A binder for this site on a bacterial DUF4242 domain-containing protein faces a mixed chemical problem. It has to cover nonpolar side chains, find partners for exposed backbone groups, and fit among both acidic and basic residues. The binder here is a nanobody.

Target sequence: MANKKTYKKSQLNTYLIERNIPEAGKLSKDQLQGISEKSCNVLKTMGSGIEWIHSYVAENKVYCIYKAENEELILRHAKEGGFPADKITIVSNVIDPGTAKEK

Starting nanobody: EVQLVESGGGVVQPGGSLRLSCAASGFTFGNSNMYWYRQAAGIERELIASIIPGAITMYVDSVKGRFTISRDNSENTMYLQMNSLRAEDTGLYYCATHAYHSSGSTIVWGQGTLVTVSS

Folding the sequences together gives this model.
């Protein structure tokens, strides 16, 4: 029996981060691009244990979805980037219209 | 411990200018978002300007073009240059930043400096 290589995926939790940023909804495209570059530059120093998925920018708050090994990495990213991390919530499940079609 | 000390407030006539300072200590100043807020009587504190590393700045509409936020990383000091002051600019001015804890971050405030614009 040939040796079968076992692929071990990182065990990443999904986190929702709420960031209170007054007037976030008025940030220009260029300002958002600059903030995004800062986030990505911080992530380059942090390795594969953390991944930015996407963020929703609302009037006075930004909701970020990250995958990370633990909450400490979320905090480290926030501190290194200077981003608020007012509430960090672990996400148990993600549902969408496709969920209605699962058996 | 994060400390923020505002200074430079005072009484000024409409159309006048003031420069506020925020002396900061207890954190890595150059890699921090910093903010100016103000509070008029009977109103919650409101953001008026922010500065992000890399000289990214943001202003609310009511101060845009009149106020300039800046920082001097060698002095650990943030500034707010306020020009063309109006009566509605009267209030207590706070600088703010983020303090990080095991459960997230919270905003940290200075004690504030009073700006009074009166004829």
């Amino acid at each position: 029996m040939a040796n079968k290589k076992t692929y071990k995926k990182s065990q990443l939790n999904t986190y929702l981060i709420e960031r209170n940023i007054p007037e976030a909804g008025k940030l220009s495209k260029d300002q958002l691009q600059g903030i995004s570059e800062k986030s990505c530059n911080v992530l380059k120093t942090m390795g594969s244990g953390i991944e930015w998925i996407h963020s929703y920018v609302a009037e006075n708050k930004v909701y970020c979805i990250y995958k990370a090994e633990n909450e400490e990495l979320i905090l480290r990213h926030a501190k290194e980037g200077g981003f608020p991390a007012d509430k960090i919530t672990i996400v148990s499940n993600v549902i969408d219209p496709g969920t209605a079609k699962e058996k | 411990e994060v400390q923020l000390v505002e200074s430079g407030g005072g009484v000024v006539q409409p159309g006048g200018s003031l420069r506020l300072s925020c002396a900061a200590s207890g954190f890595t100043f150059g890699n921090s978002n910093m903010y100016w807020y103000r509070q008029a009587a009977g109103i919650e504190r409101e953001l008026i300007a922010s500065i992000i590393p890399g000289a990214i700045t943001m202003y609310v509409d009511s101060v845009k073009g009149r106020f300039t936020i800046s920082r001097d990383n060698s002095e650990n000091t943030m500034y707010l240059q306020m020009n063309s002051l109006r009566a509605e600019d009267t209030g207590l001015y706070y600088c703010a930043t983020h303090a990080y804890h095991s459960s997230g971050s919270t905003i940290v405030w200075g004690q504030g400096t009073l700006v009074t614009v009166s004829s």

All structures and outcomes are computed predictions about the interface, not measurements. Numbering runs sequentially along each chain rather than following an antibody scheme. Mutations are always in the nanobody, whose binding loops are CDR1, CDR2 and CDR3.

## Mutant 1: Y35F+S102G

Problem: Y35 in CDR1 has no steady target contact, and S102 in CDR3 only grazes target E71 and L75. Is Y35F+S102G worse at binding than the starting design?

Solution: Yes, it is predicted to be worse, and it is dropped. Both positions lose a hydroxyl, but no reliable bound structure emerges to show which loss matters.

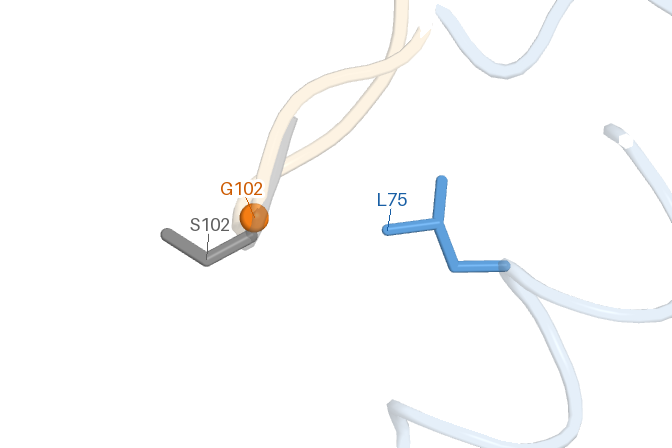
S102G is shown near target L75, with the old side chain gray, the new one orange and the target's residues blue. Here and below, any dashes link polar atoms that lie close in one sampled model; the discussion ignores those that don't recur across predictions.

## Mutant 2: M58R+H98N

Problem: M58 in CDR2 rests against target E23 and L27, and H98 in CDR3 against target P84. Should we worry that M58R+H98N might wreck binding?

Solution: Yes, binding is predicted to worsen greatly. The mutant cannot be placed on the target with confidence, so neither mutation can be singled out.

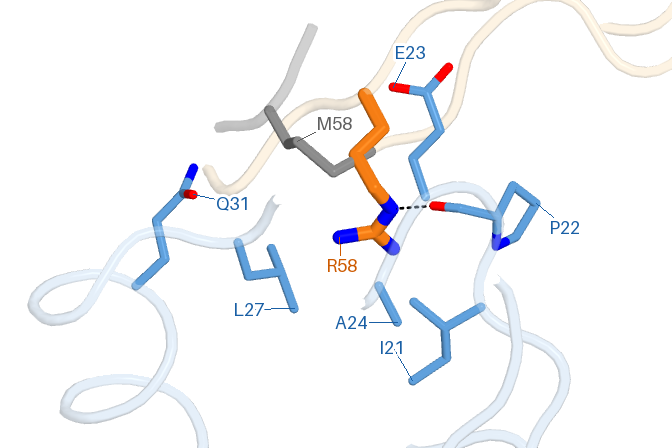
M58R is shown near target P22, E23, L27 and Q31.

## Mutant 3: T57R+S105R

Problem: The backbone of T57 in CDR2 hydrogen-bonds to target Q31. S105 in CDR3 sits against target A85 and bonds to its backbone, partly through its own. Would you keep T57R+S105R or drop it?

Solution: Drop it; predicted binding suffers badly. The bound arrangement is uncertain, though arginine may be too large where the backbones meet.

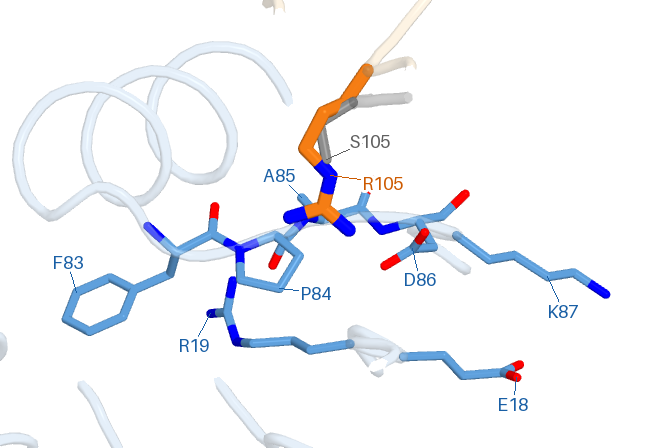
S105R is laid onto the earlier design's pose near target P84, A85 and D86.

## Mutant 4: G104R+S105T

Problem: In CDR3, G104 lightly brushes target L75, A85 and I88, while S105 bonds to target A85. Does G104R+S105T bind worse than the best design so far?

Solution: Yes, it is predicted to, so the starting design stays. T105 preserves the bonds to target A85 and adds contact with target P84, but R104 only skims the surface. A charge brought in without a firm partner may be the cost.

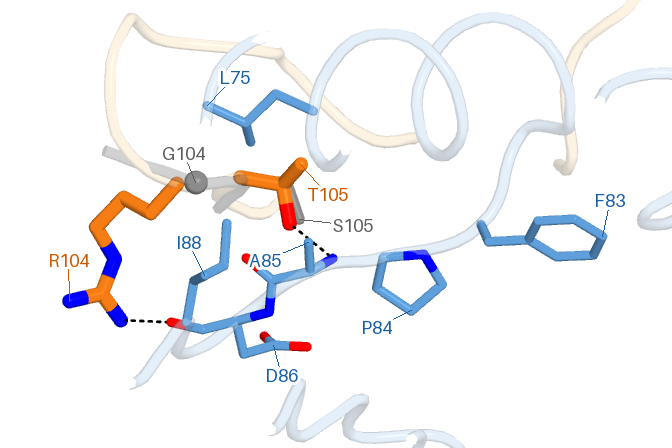
G104R+S105T is shown near target L75, P84, A85 and D86.

## Mutant 5: N33H+A55V

Problem: N33 in CDR1 hydrogen-bonds to the backbone of target G82, while A55 in CDR2 makes no lasting contact. Is there reason to fear that N33H+A55V spoils binding?

Solution: No, it is expected to enhance binding, and both mutations carry forward. H33 lies against target G82 and F83, and V55 reaches target G34, although binder M58 leaves target L27. Glycines leave the target's backbone exposed, and the larger side chains may cover it better.

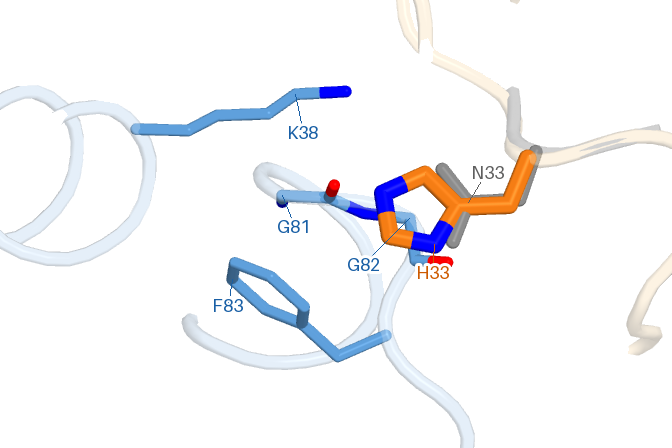
N33H is shown near target K38, G82 and F83.

## Mutant 6: P53Y+V55Q+I56N+S105Q

Problem: In CDR2, P53 grazes target K38, V55 covers target G34 and I56 leans on target Q31. S105 pairs with target A85. Would you keep P53Y+V55Q+I56N+S105Q?

Solution: Drop it; modelled binding falls sharply. Y53 meets target G34 and K38, and N56 bonds to target Q31, but Q55 has no steady partner. Q105 bonds to target A85 and D86 yet loses the backbone-to-backbone link. The new polar contacts apparently cannot repay what is lost.

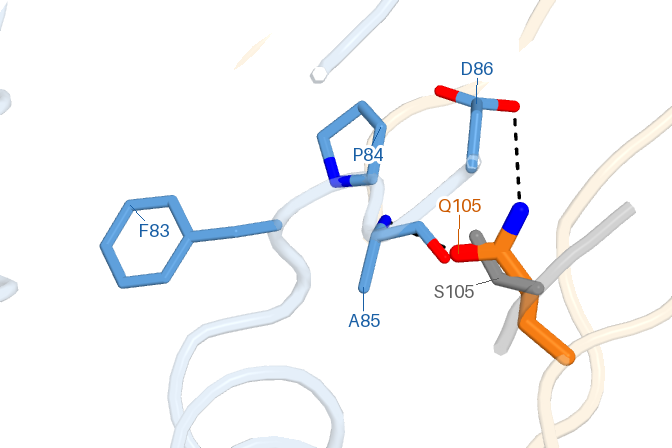
S105Q is shown near target P84, A85 and D86.

## Mutant 7: P53A+Y100V

Problem: P53 only brushes target K38. Y100 in CDR3 lies against target A78, K79 and F83, bonding to the backbones of A78 and F83. Is P53A+Y100V worse than the best design so far?

Solution: Yes, predicted binding is far worse. A53 gains a backbone hydrogen bond to target K38, but V100 hardly reaches the target. Valine is probably too short to replace the aromatic ring.

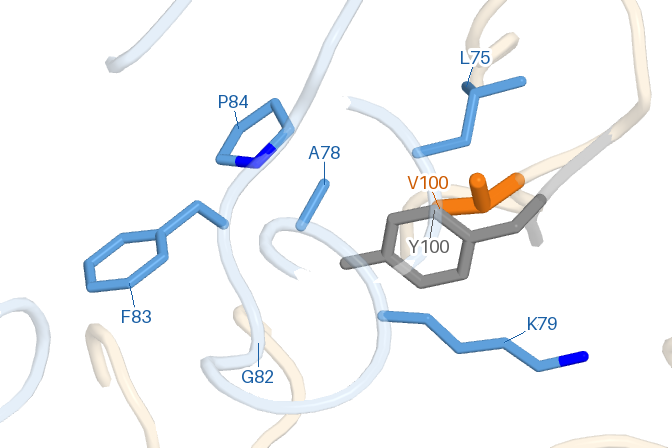
Y100V is shown near target L75, A78, K79 and F83.

## Mutant 8: H98I+S105Q

Problem: H98 rests on target P84, and S105 bonds to the neighbouring target A85. Should we worry about H98I+S105Q?

Solution: Yes, binding is predicted to be much weaker. I98 still touches target P84, but Q105 again loses the backbone pairing. Elsewhere, binder I52 leaves target I35, and framework D61 and K64 approach target E23, suggesting that the whole nanobody shifts.

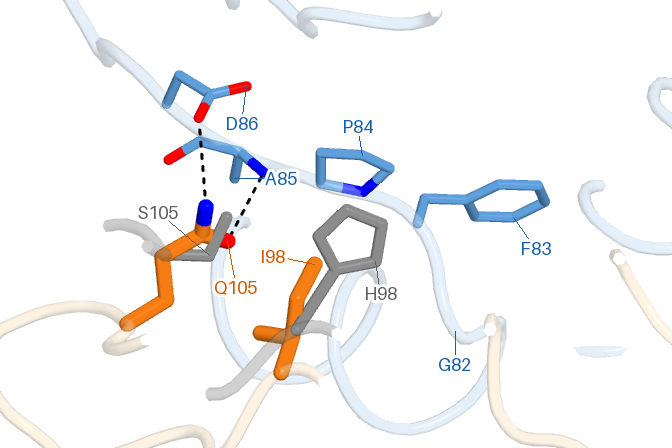
H98I+S105Q is shown near target F83, P84, A85 and D86.

## Mutant 9: H33N+Y100W

Problem: H33 covers target G82 and F83, and Y100 engages target A78, K79 and F83. Would you keep H33N+Y100W or drop it?

Solution: Drop it; computed binding suffers. N33 makes only glancing contacts. W100 packs broadly and still bonds to target F83, but no longer to target A78. Either loss could contribute.

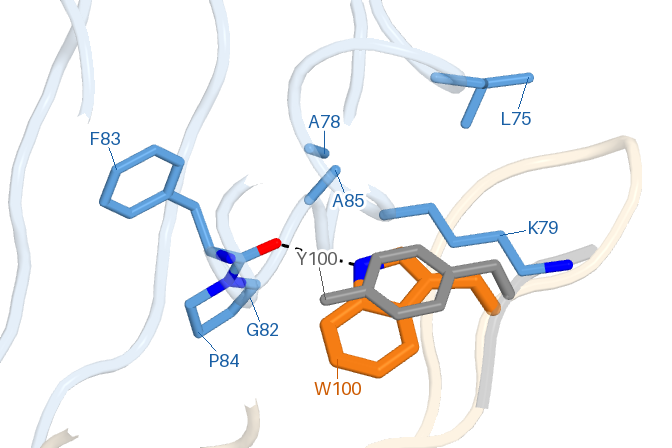
Y100W is shown near target A78, K79, G82 and F83.

## Mutant 10: T57Q+S105Y

Problem: T57 now just grazes target Q31, while S105 remains paired with target A85. Does T57Q+S105Y bind worse than the best design so far?

Solution: Yes, far worse in the prediction. There is no dependable complex to inspect, but a ring at 105 plausibly obstructs the close approach of the backbones.

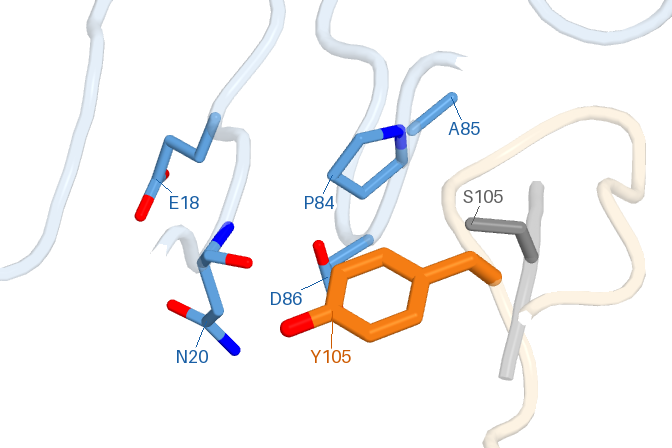
S105Y is laid onto the earlier design's pose near target N20, P84, A85 and D86.

## Mutant 11: M58P+S105M

Problem: M58 touches target E23, and S105 hydrogen-bonds to target A85. Might M58P+S105M damage binding?

Solution: Yes, a large loss is predicted. P58 contacts target E23 and L27. M105 lies across target P84, A85 and D86 without any hydrogen bond, suggesting that nonpolar contact is a poor substitute here. Proline may also strain CDR2.

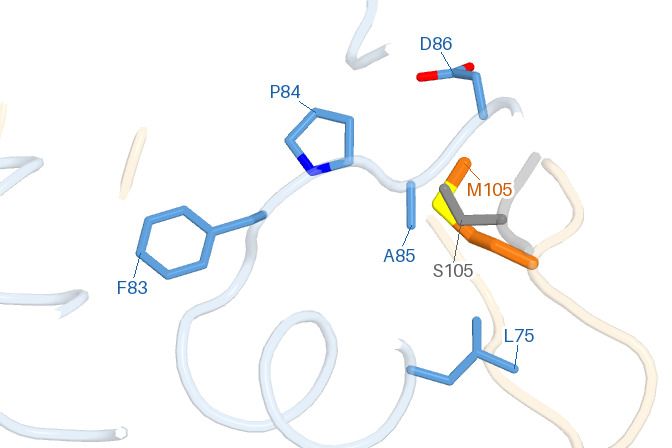
S105M is shown near target P84, A85 and D86.

## Mutant 12: Y100W+S103R+G104R+S105T

Problem: In CDR3, Y100 bonds to target A78 and F83, and S105 to target A85. S103 skims target E71, L75 and I88, and G104 skims target L75, A85 and I88. Would you keep Y100W+S103R+G104R+S105T?

Solution: Keep it; predicted binding improves, and the whole set carries forward. R103 forms salt bridges with target E71 and E72, and R104 rests on target D86. W100 covers target L75, A78, K79 and A85, while T105 retains the backbone pairing.

The other mutations have all appeared in losing mutants, so the charge pairing from S103R is a tempting explanation. However, it is not tested alone, and the mutations may depend on one another.

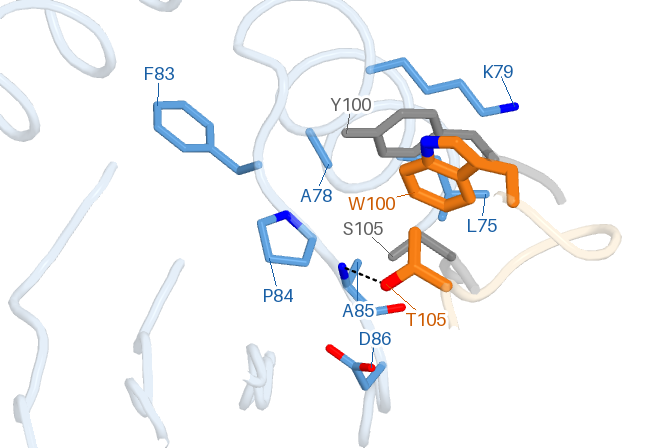
Y100W+S105T is shown near target L75, A78, K79, P84 and A85.

## Mutant 13: N31Q+M58E+H98M+W100K

Problem: N31 in CDR1 bonds to target K38 and the backbones of target K79 and E80. M58 touches target E23, H98 touches target P84, and W100 covers the patch around target A78. Is N31Q+M58E+H98M+W100K worse than the best design so far?

Solution: Yes, it is predicted to be far worse, and its placement is unresolved. Putting glutamate near the acidic target E23 and removing the ring at 100 are both plausible costs.

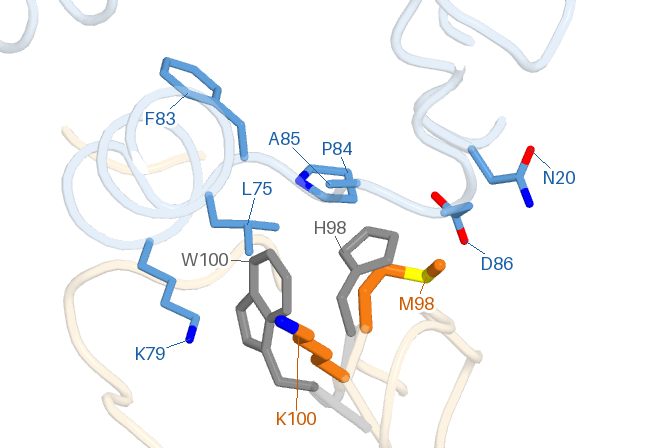
H98M+W100K is laid onto the earlier design's pose near target L75, K79, F83 and P84.

## Mutant 14: T105W+T106K

Problem: In CDR3, T105 touches target P84 and pairs with target A85, while T106 scarcely reaches target D86. Should T105W+T106K worry us?

Solution: Yes, modelled binding deteriorates greatly. No trustworthy arrangement emerges, but the result fits the other mutants with large residues at 105.

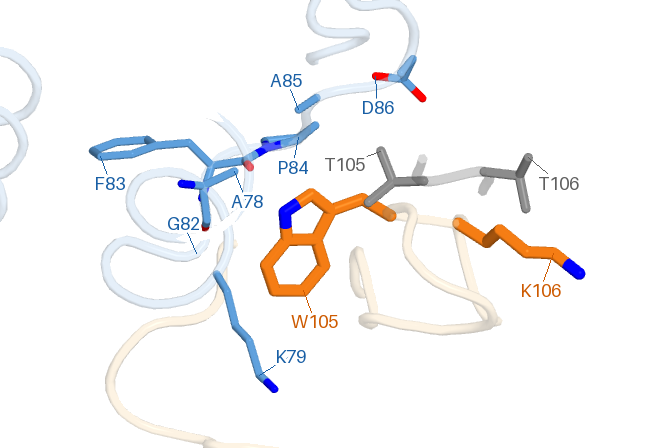
T105W+T106K is shown near target F83, P84, A85 and D86.

## Mutant 15: H33N+M58R

Problem: H33 now hydrogen-bonds to the backbone of target G82, and M58 lies against target E23. Would you keep H33N+M58R or drop it?

Solution: Keep it; predicted binding improves, and both mutations carry forward. R58 forms a salt bridge with target E23, despite lying near the like charge of target K26. N33 makes only faint contact, and binder I107 gains target P22.

The salt bridge is a likely contributor. M58R also appears in the much poorer M58R+H98N, so its value may depend on the accompanying residues.

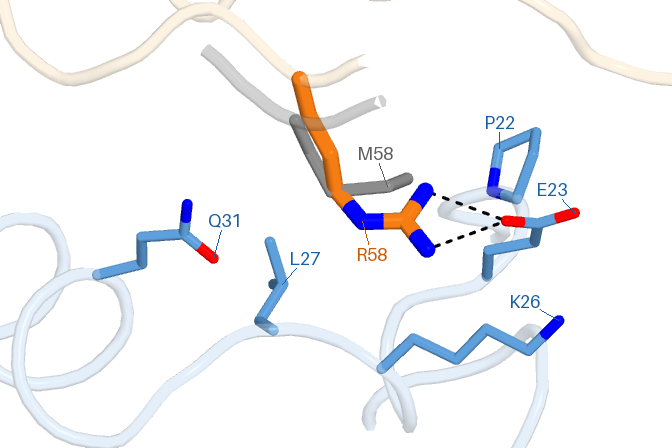
M58R is shown near target E23, K26 and L27.

## Mutant 16: N33H+I52F+R103G+R104Q

Problem: N33 grazes target I21 and G82, and I52 in CDR2 rests on target I35. R103 forms salt bridges with target E71 and E72, and R104 now pairs with target E71 too. Is N33H+I52F+R103G+R104Q worse than the best design so far?

Solution: Yes, predicted binding is far worse, so it is dropped. H33 regains its bond to target G82 and F52 adds contact with target L27, but G103 and Q104 cannot form salt bridges. That loss probably outweighs the gains.

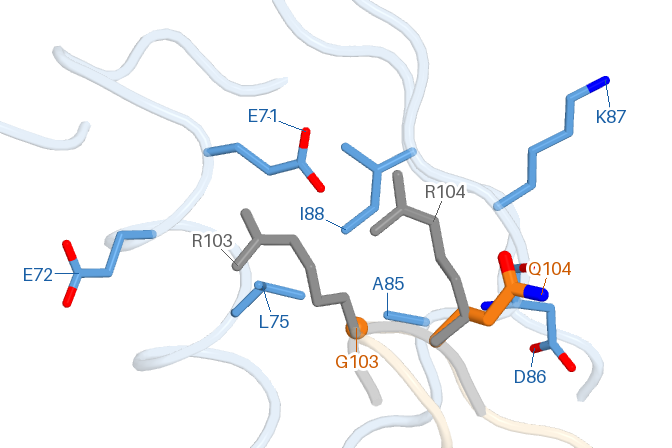
R103G+R104Q is shown near target E71, E72, L75 and D86.

## What this target wants

The best design overall is mutant 15, which differs from the start by A55V+M58R+Y100W+S103R+G104R+S105T. It is predicted to bind far better than the starting nanobody, and its interface is modelled with confidence.

Final sequence: EVQLVESGGGVVQPGGSLRLSCAASGFTFGNSNMYWYRQAAGIERELIASIIPGVITRYVDSVKGRFTISRDNSENTMYLQMNSLRAEDTGLYYCATHAWHSRRTTIVWGQGTLVTVSS

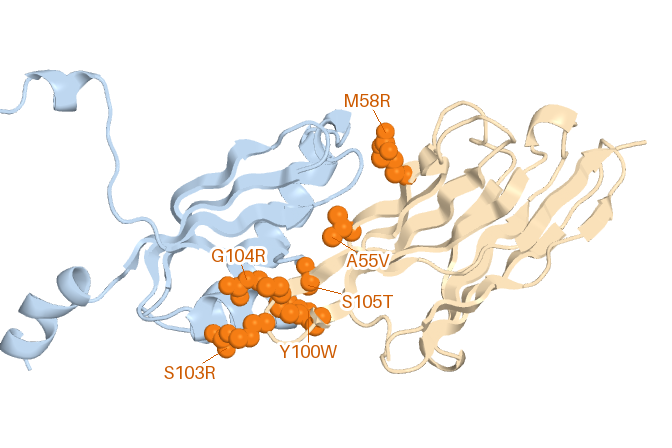
The final complex is shown with the target pale blue, the binder pale orange and the side chains that differ from the start as orange spheres.

Because the mutations come in groups, preferences at single positions are inferences. The predictions favor an interface carried largely by CDR3, with an aromatic ring at 100 over target A78 and K79, and histidine at 98 against target P84. At 105 they favor serine or threonine, small enough to let the backbone pair with target A85.

Around this core, they favor arginines that reach acidic partners: 103 and 104 toward the patch formed by target E71 and E72, and 58 toward target E23. Binder Y35, L47 and I107 supply hydrophobic cover for target P22, as I52 does for target I35, while binder N31 bonds to the backbone of target E80.

The predictions argue against long or bulky side chains at 105, losing the ring at 100, replacing H98, and removing the CDR3 arginines once they have partners. Extra contacts elsewhere do not appear to make up for lost backbone pairing or salt bridges.